The binder covers a patch of beta sheet and neighbouring loops on a putative lipoprotein from Pseudomonas fluorescens, where exposed aromatic and aliphatic side chains mix with polar and acidic ones.

Target sequence: MSNTLFRTLALSSPLVLASCTTAAPTASTPVASKAIEAFVDICLKTAPSFAGSAEAAKRFGINDLQDMGFTRIGFTADKNLSVQLSEKECVVTTPEQPDDSLTRQLLSAAQTYSQTPVADRVPSKVRIQDNNFILQHDRNGGEAYVLLRNK

Starting minibinder, 67 residues: QSVEEVEEILEEFLERMKKLKKKGKDLELRTILHKAVRIIYLFKQQGKKPTKKMDKLMDKMKKIVYN

Computed backbone of the complex, before any changes:
């Protein structure tokens, strides 16, 4: 017979782990937060040329980029975050996330780097070091955060 | 992800990209390609080789974006 004390401890843990109910949002939040941080460091800070983007990606655990011709792609070890890099475009992707504030977080982050006001919508125009870009966030079937040179 | 699942997803993606292309939504259709690249890469990491159909679907999507 399973000891009531053992079951009680497990029940207490799940009950005190009402953190179980809070942990689910927390688990989603770390991936979402990392995506915005990665987009800032890999894409926004290395625009307009993206020359430093592969090195920035290493700080997020993306240590190797596979050349697929039109883009290079790399993943974190857990595969929950990827970067895709080309001459004109820098993209961060994750699985779909339940955080409705992500577009606002992206727009707020981009404001720091844009020489011009960033519209409160996506797609939007941003200007970084005298270069025009389109900022996009697509949430249909996964998260894609995109910085695309518009010339 | 099974062969059938990936092929169905890529077919749906291509159809969405064609509709967006007709509407002149070039930026929106571009993001679908990025998701397709992620899916194909993950499929390959399972030790599986993309099928001829997957390769053709990816080529069509790339042509929509890059000509």

All structures and binding effects here come from computation, not experiment.

The binder's second helix supplies most of the interface, running from Leu27, beside the target's Pro123 and Ile134, to Gln45, beside the target's Lys79. Helix 3 adds Lys62 and Tyr66 against the target's Phe70. Each round mutates the parent, meaning the best design so far, and is compared with it.

## Round 1: Lys35Met

The predicted verdict on Lys35Met is a severely impaired binder. In the parent, this helix 2 lysine forms a salt bridge with the target's Asp138 and hydrogen bonds to the loop backbone at Asn140 and Gly142. Methionine has similar reach but no charge or side-chain donor, which may be why the variant cannot be placed reliably on the target.

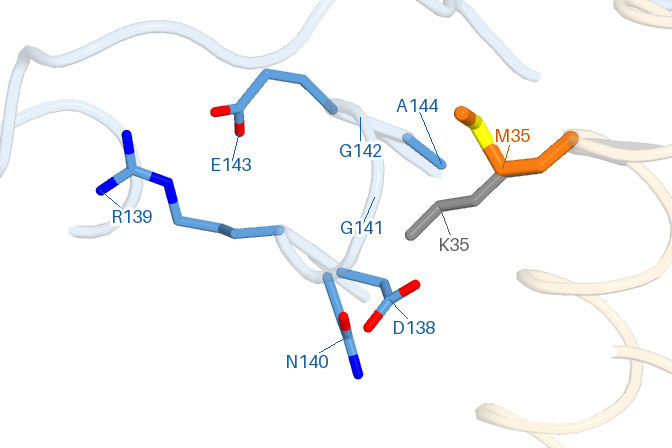
Lys35Met is laid onto the parent's pose, with the old side chain gray, the new one orange and target residues Asp138 to Ala144 blue. In every panel, a dashed line is a polar contact in that particular model; a bond that most other predictions lack is treated as absent in the text.

## Round 2: Leu27Phe + Arg30Tyr

Should Leu27Phe + Arg30Tyr be made, recognition of the target is expected to deteriorate. Both sit early in helix 2. Phe27 keeps the contacts with the target's Pro123 and Ile134 and adds Leu148. Tyr30 still meets the target's Leu148 but loses arginine's salt bridge to Glu89. I suspect the lost charge pair, though the two mutations aren't separated here.

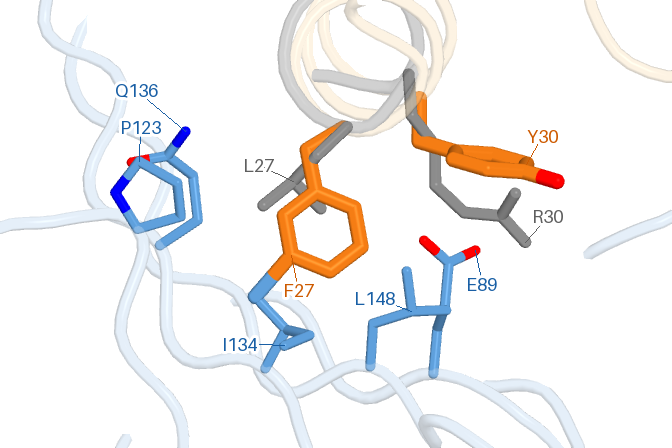
Leu27Phe + Arg30Tyr is shown with target residues Glu89, Pro123, Ile134 and Leu148.

## Round 3: Lys35Val

Within the binder, Lys35Val sharply decreases predicted affinity. The model settles on no dependable binding mode. Valine is short and nonpolar, so it presumably leaves the target's Asp138 and the nearby backbone carbonyls without the partner that lysine provides.

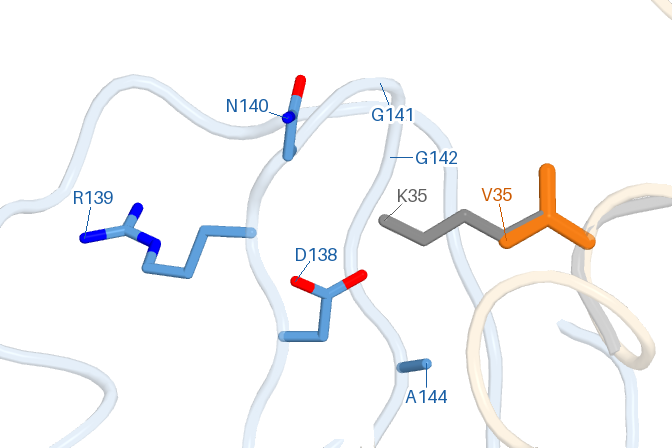
Lys35Val is overlaid on the parent's pose beside the target's Asp138, Asn140 and Gly142.

## Round 4: Arg30Glu

For the modelled complex, Arg30Glu is an affinity-reducing change. Arginine lies against the target's Leu148 and pairs with its Glu89. Glutamate gives up both interactions and brings a negative charge close to that same carboxylate, so attraction probably turns into repulsion.

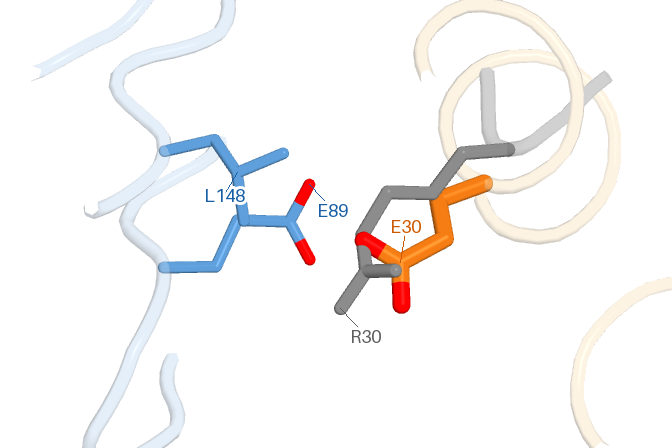
Arg30Glu appears next to the target's Glu89 and Leu148.

## Round 5: Leu33Val

I'd call Leu33Val about neutral for predicted binding. Either side chain rests against the target's Phe70 from helix 2. Elsewhere, binder Val37 gains contact with target Thr71, while binder His34 loses its side-chain hydrogen bond to target Gln84 and binder Lys35 lets go of target Gly142. These shifts seem to be minor or to cancel, and the parent keeps leucine.

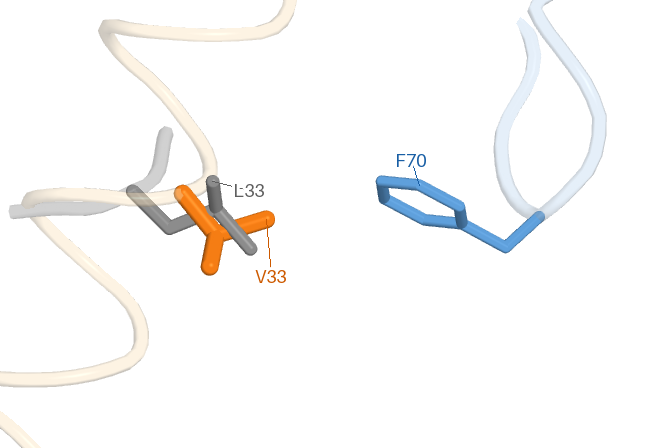
Leu33Val is drawn with the target's Phe70.

## Round 6: Leu33Met

For Leu33Met, the computed verdict is an impaired binder. Where leucine sits against the ring of the target's Phe70, methionine only grazes it. Being hydrophobic is apparently not enough, and the compact, branched shape shared by leucine and valine may fit better than a flexible chain.

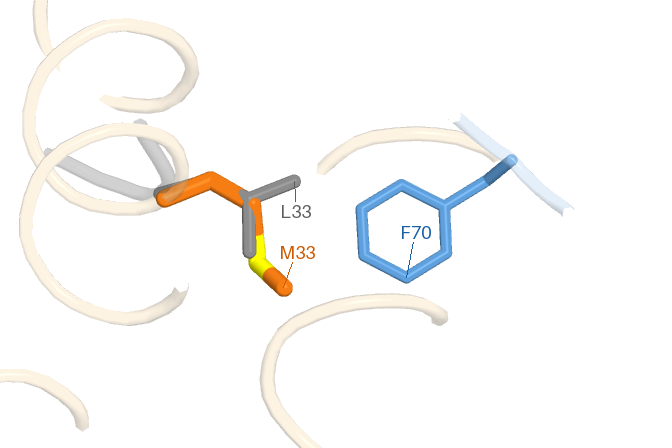
Leu33Met is shown beside the target's Phe70.

## Round 7: Arg38Phe + Tyr66His

Make Arg38Phe + Tyr66His, and recognition is predicted to deteriorate badly. In the parent, Arg38 on helix 2 lies along the target's Phe75 and Pro95, and Tyr66 on helix 3 covers the target's Phe70. The variant has no trustworthy placement, so I can't say what the new rings touch or which mutation does the damage.

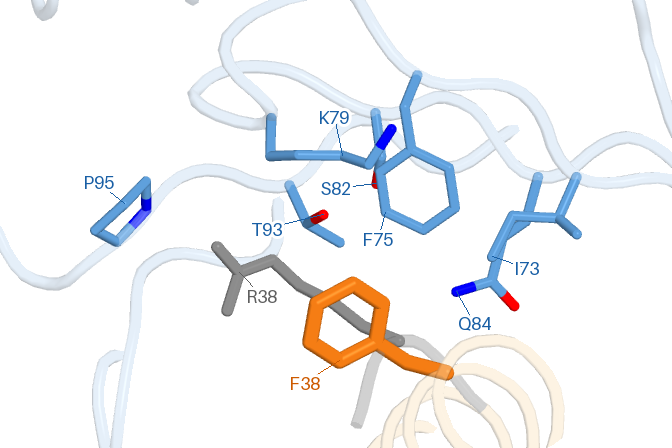
Arg38Phe is shown among target residues including Phe75, Ser82, Thr93 and Pro95.

## Round 8: Val37His

The Val37His change decreases the binder's computed affinity. Valine, in the middle of helix 2, nestles among the target's Met68, Phe70 and Gln84. A larger, more polar ring plausibly fits that space poorly, although the variant's position is too uncertain to show it.

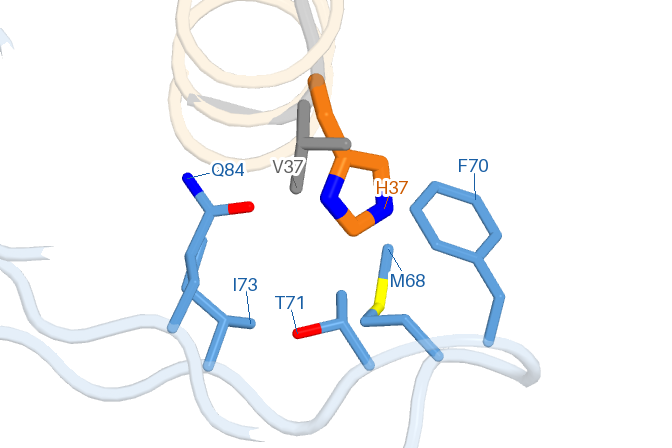
Val37His appears with the target's Met68, Phe70, Thr71, Ile73 and Gln84.

## Round 9: Leu27Val + Glu28Arg

In the predicted complex, Leu27Val + Glu28Arg is roughly affinity-neutral. Val27 keeps the target's Ile134 and trades Pro123 for Gln136. Next door on helix 2, Glu28 only brushes the target's Gln136, whereas Arg28 forms a salt bridge with its Asp138. Binder Lys35 also loses some packing against target Gly142. The extra salt bridge brings no net gain in this combination, and neither mutation is kept.

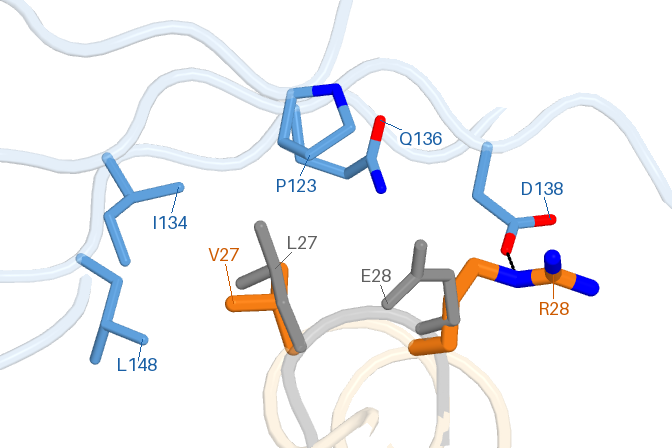
Leu27Val + Glu28Arg is drawn with the target's Pro123, Ile134, Gln136 and Asp138.

## Round 10: Lys35Pro

I'd call Lys35Pro a heavy loser for predicted binding. No convincing bound arrangement emerges. Proline cannot reproduce lysine's bonds to the target's Asp138 and the adjoining loop, and since it lacks a backbone NH, it may also distort helix 2.

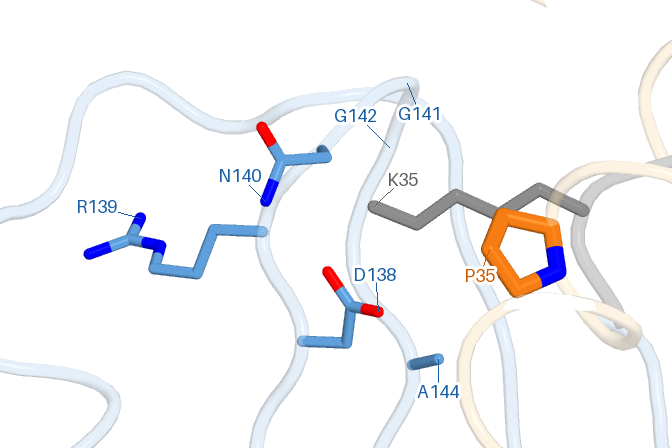
Lys35Pro is shown near target residues Asp138 to Gly142.

## Round 11: Lys35Ile

The modelled verdict for Lys35Ile is an impaired binder. Isoleucine offers hydrophobic bulk where the target presents a carboxylate and backbone carbonyls, and the docking is again uncertain. The drop is smaller than with methionine, valine or proline, a difference the contacts don't explain.

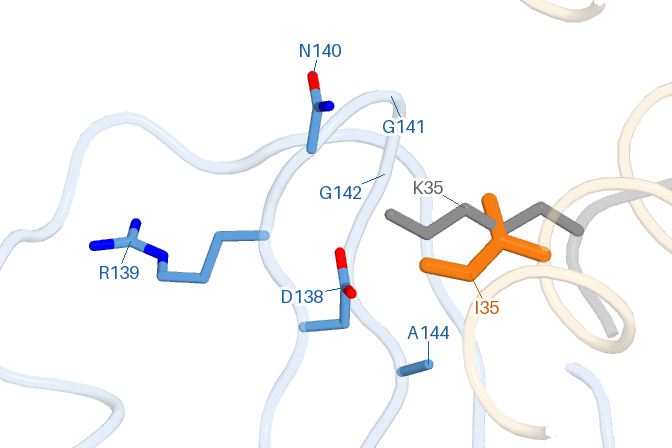
Lys35Ile is drawn by the target's Asp138, Asn140 and Gly142.

## Round 12: Lys35Leu

Should Lys35Leu be made, predicted recognition falls steeply. This variant also lacks a reliable position on the target. Leucine is comfortable in a helix, so the likeliest common cause at position 35 is the loss of lysine's ammonium group, with its salt bridge and hydrogen bonds.

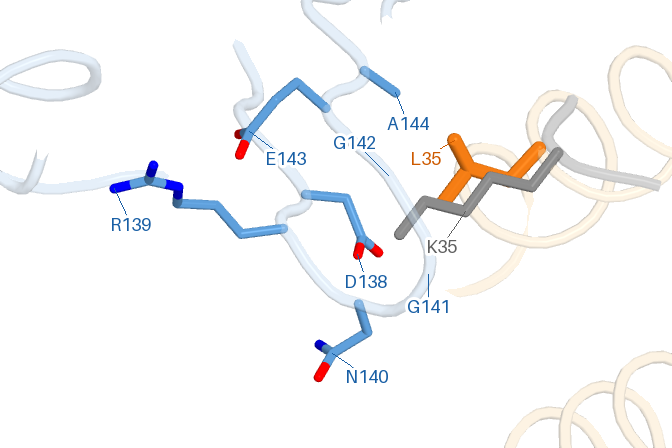
Lys35Leu appears with target residues Asp138 to Ala144.

## Round 13: His34Tyr

Within the binder, His34Tyr increases predicted affinity. This helix 2 position faces the sheet, where histidine hydrogen bonds to the target's Gln84 and Glu89 and touches Val91. Tyrosine gives up the side-chain contacts with Gln84 but keeps the backbone hydrogen bond to it, holds on to Glu89 and Val91, and reaches the target's Val146.

Binder Tyr66 also gains a hydrogen bond to target Glu89, while binder Lys35 loses packing against target Gly142. Better nonpolar contact with the sheet may contribute to the gain. This variant becomes the parent.

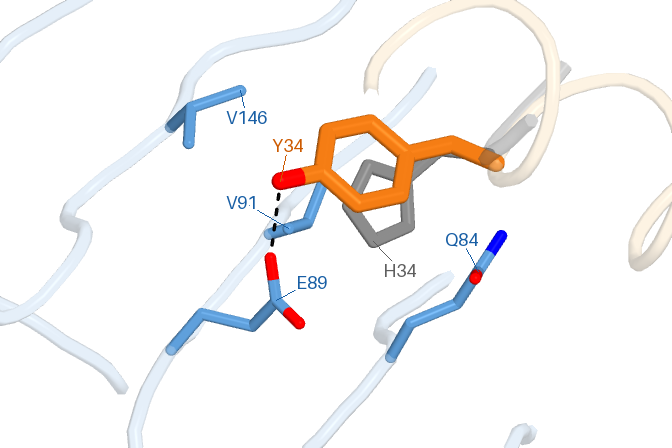
His34Tyr is shown with the target's Gln84, Glu89, Val91 and Val146.

## Round 14: Leu33Gln

For the new parent in complex with the target, Leu33Gln is computed to reduce affinity. Glutamine still touches the target's Phe70, as leucine does. The difference presumably lies in the quality of that contact, with an unbranched polar side chain making a poorer partner for the ring.

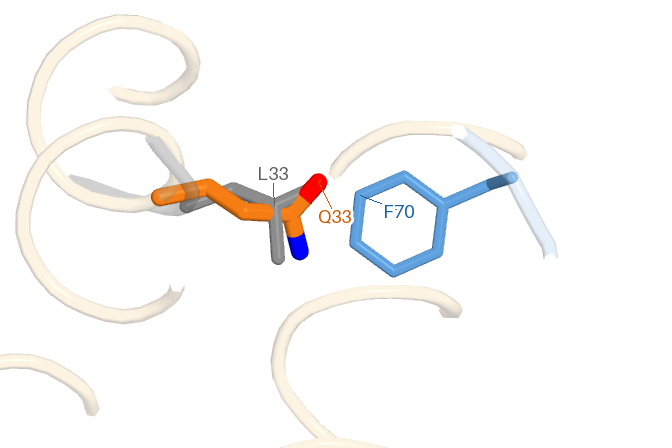
Leu33Gln appears beside the target's Phe70.

## Round 15: Leu33Glu

I'd call Leu33Glu a loser by a wide margin for modelled binding. The complex becomes too uncertain to read contacts from. Replacing leucine with a carboxylate against the target's Phe70 probably carries a desolvation cost, which would fit glutamate faring worse than neutral glutamine.

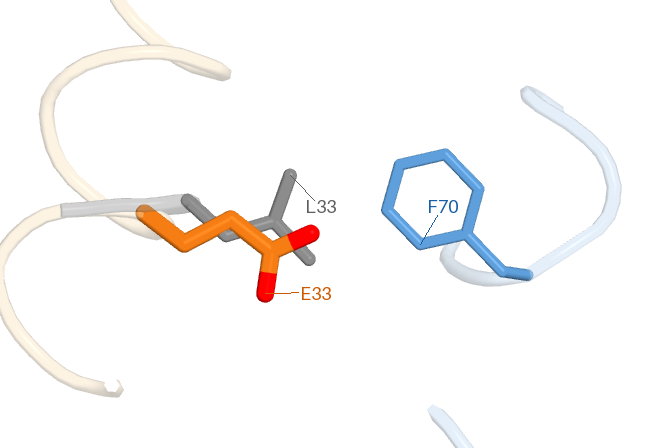
Leu33Glu is drawn alongside the target's Phe70.

## Round 16: Tyr34Ile + Lys44Met

The predicted verdict on Tyr34Ile + Lys44Met is a greatly improved binder. Ile34 retains the backbone hydrogen bond to the target's Gln84 and the contact with Val91, but no longer meets Glu89 or Val146. Binder Tyr66 loses its hydrogen bond to target Glu89 too. Late in helix 2, Lys44 skims the target's Gln66 and Met68, and Met44 skims only Gln66.

These thinner contacts don't explain the gain. Isoleucine may suit Val91 while burying less polar surface, or removing a charge at the rim may help, but neither mutation is tested alone. Both are carried forward.

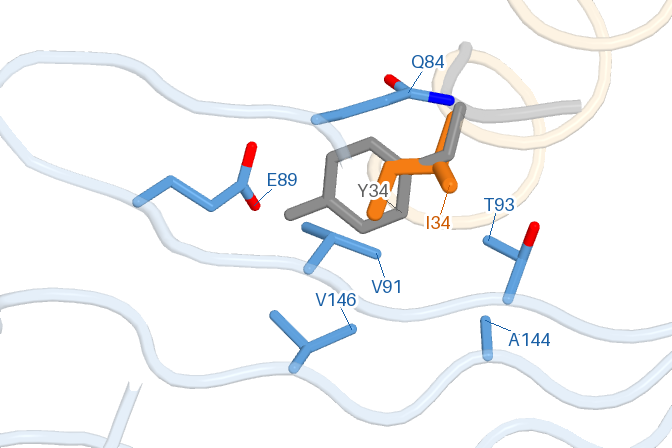
Tyr34Ile is shown with target residues including Gln84, Glu89, Val91 and Val146.

## Round 17: Leu29Ala

Should Leu29Ala be made, recognition of the target is expected to improve. Neither leucine nor alanine makes lasting contact with the target from this helix 2 position. Farther along, however, binder Arg38 gains a hydrogen bond to the target's Ser82 and packing against its Thr93. The effect looks indirect, perhaps a small adjustment in how the helix sits. The mutation is kept.

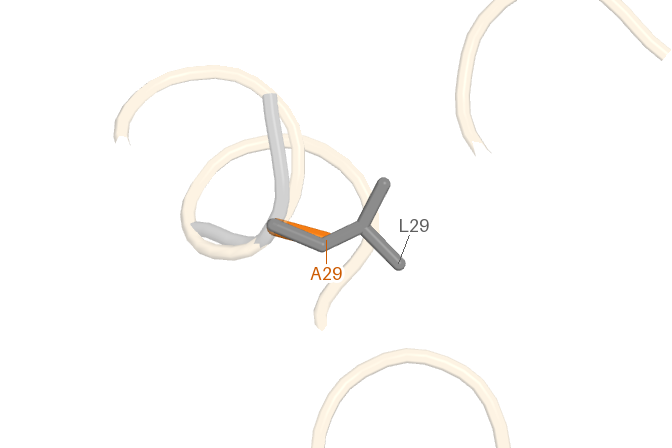
Leu29Ala is shown with no target residue near enough to draw.

## The best design and what the target favors

The best design carries Leu29Ala + His34Ile + Lys44Met relative to the start. It is predicted to bind far better than the starting design, with a confidently modelled interface.

Final sequence: QSVEEVEEILEEFLERMKKLKKKGKDLEARTILIKAVRIIYLFMQQGKKPTKKMDKLMDKMKKIVYN

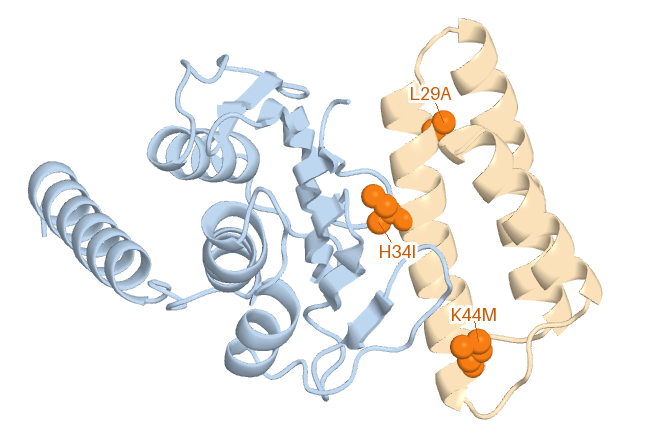
The final complex has the target in pale blue and the binder in pale orange, with Leu29Ala + His34Ile + Lys44Met as orange spheres.

The predictions favor a helix laid across the sheet, with positive charges facing the target's acids. The clearest requirement is binder Lys35, which engages both the target's Asp138 and the loop backbone beyond it. Binder Arg30 similarly pairs with the target's Glu89, and binder Thr31 adds a hydrogen bond to target Asp138.

Around the target's Phe70, they favor compact, branched hydrophobes on the binder: leucine or valine at 33 and valine at 37, backed by Lys62 and Tyr66. At binder position 34, over the target's Val91, tyrosine beats histidine, and isoleucine does better still when accompanied by Met44. The binder's Arg38, Tyr41 and Leu42 cover the target's Phe75, with Arg38 also hydrogen bonding to target Ser82 and Thr93. Away from direct contact, alanine is preferred to leucine at binder position 29.

On the binder, the predictions argue against nonpolar replacements for Lys35, an acid at 30, methionine or a polar side chain at 33, and histidine at 37.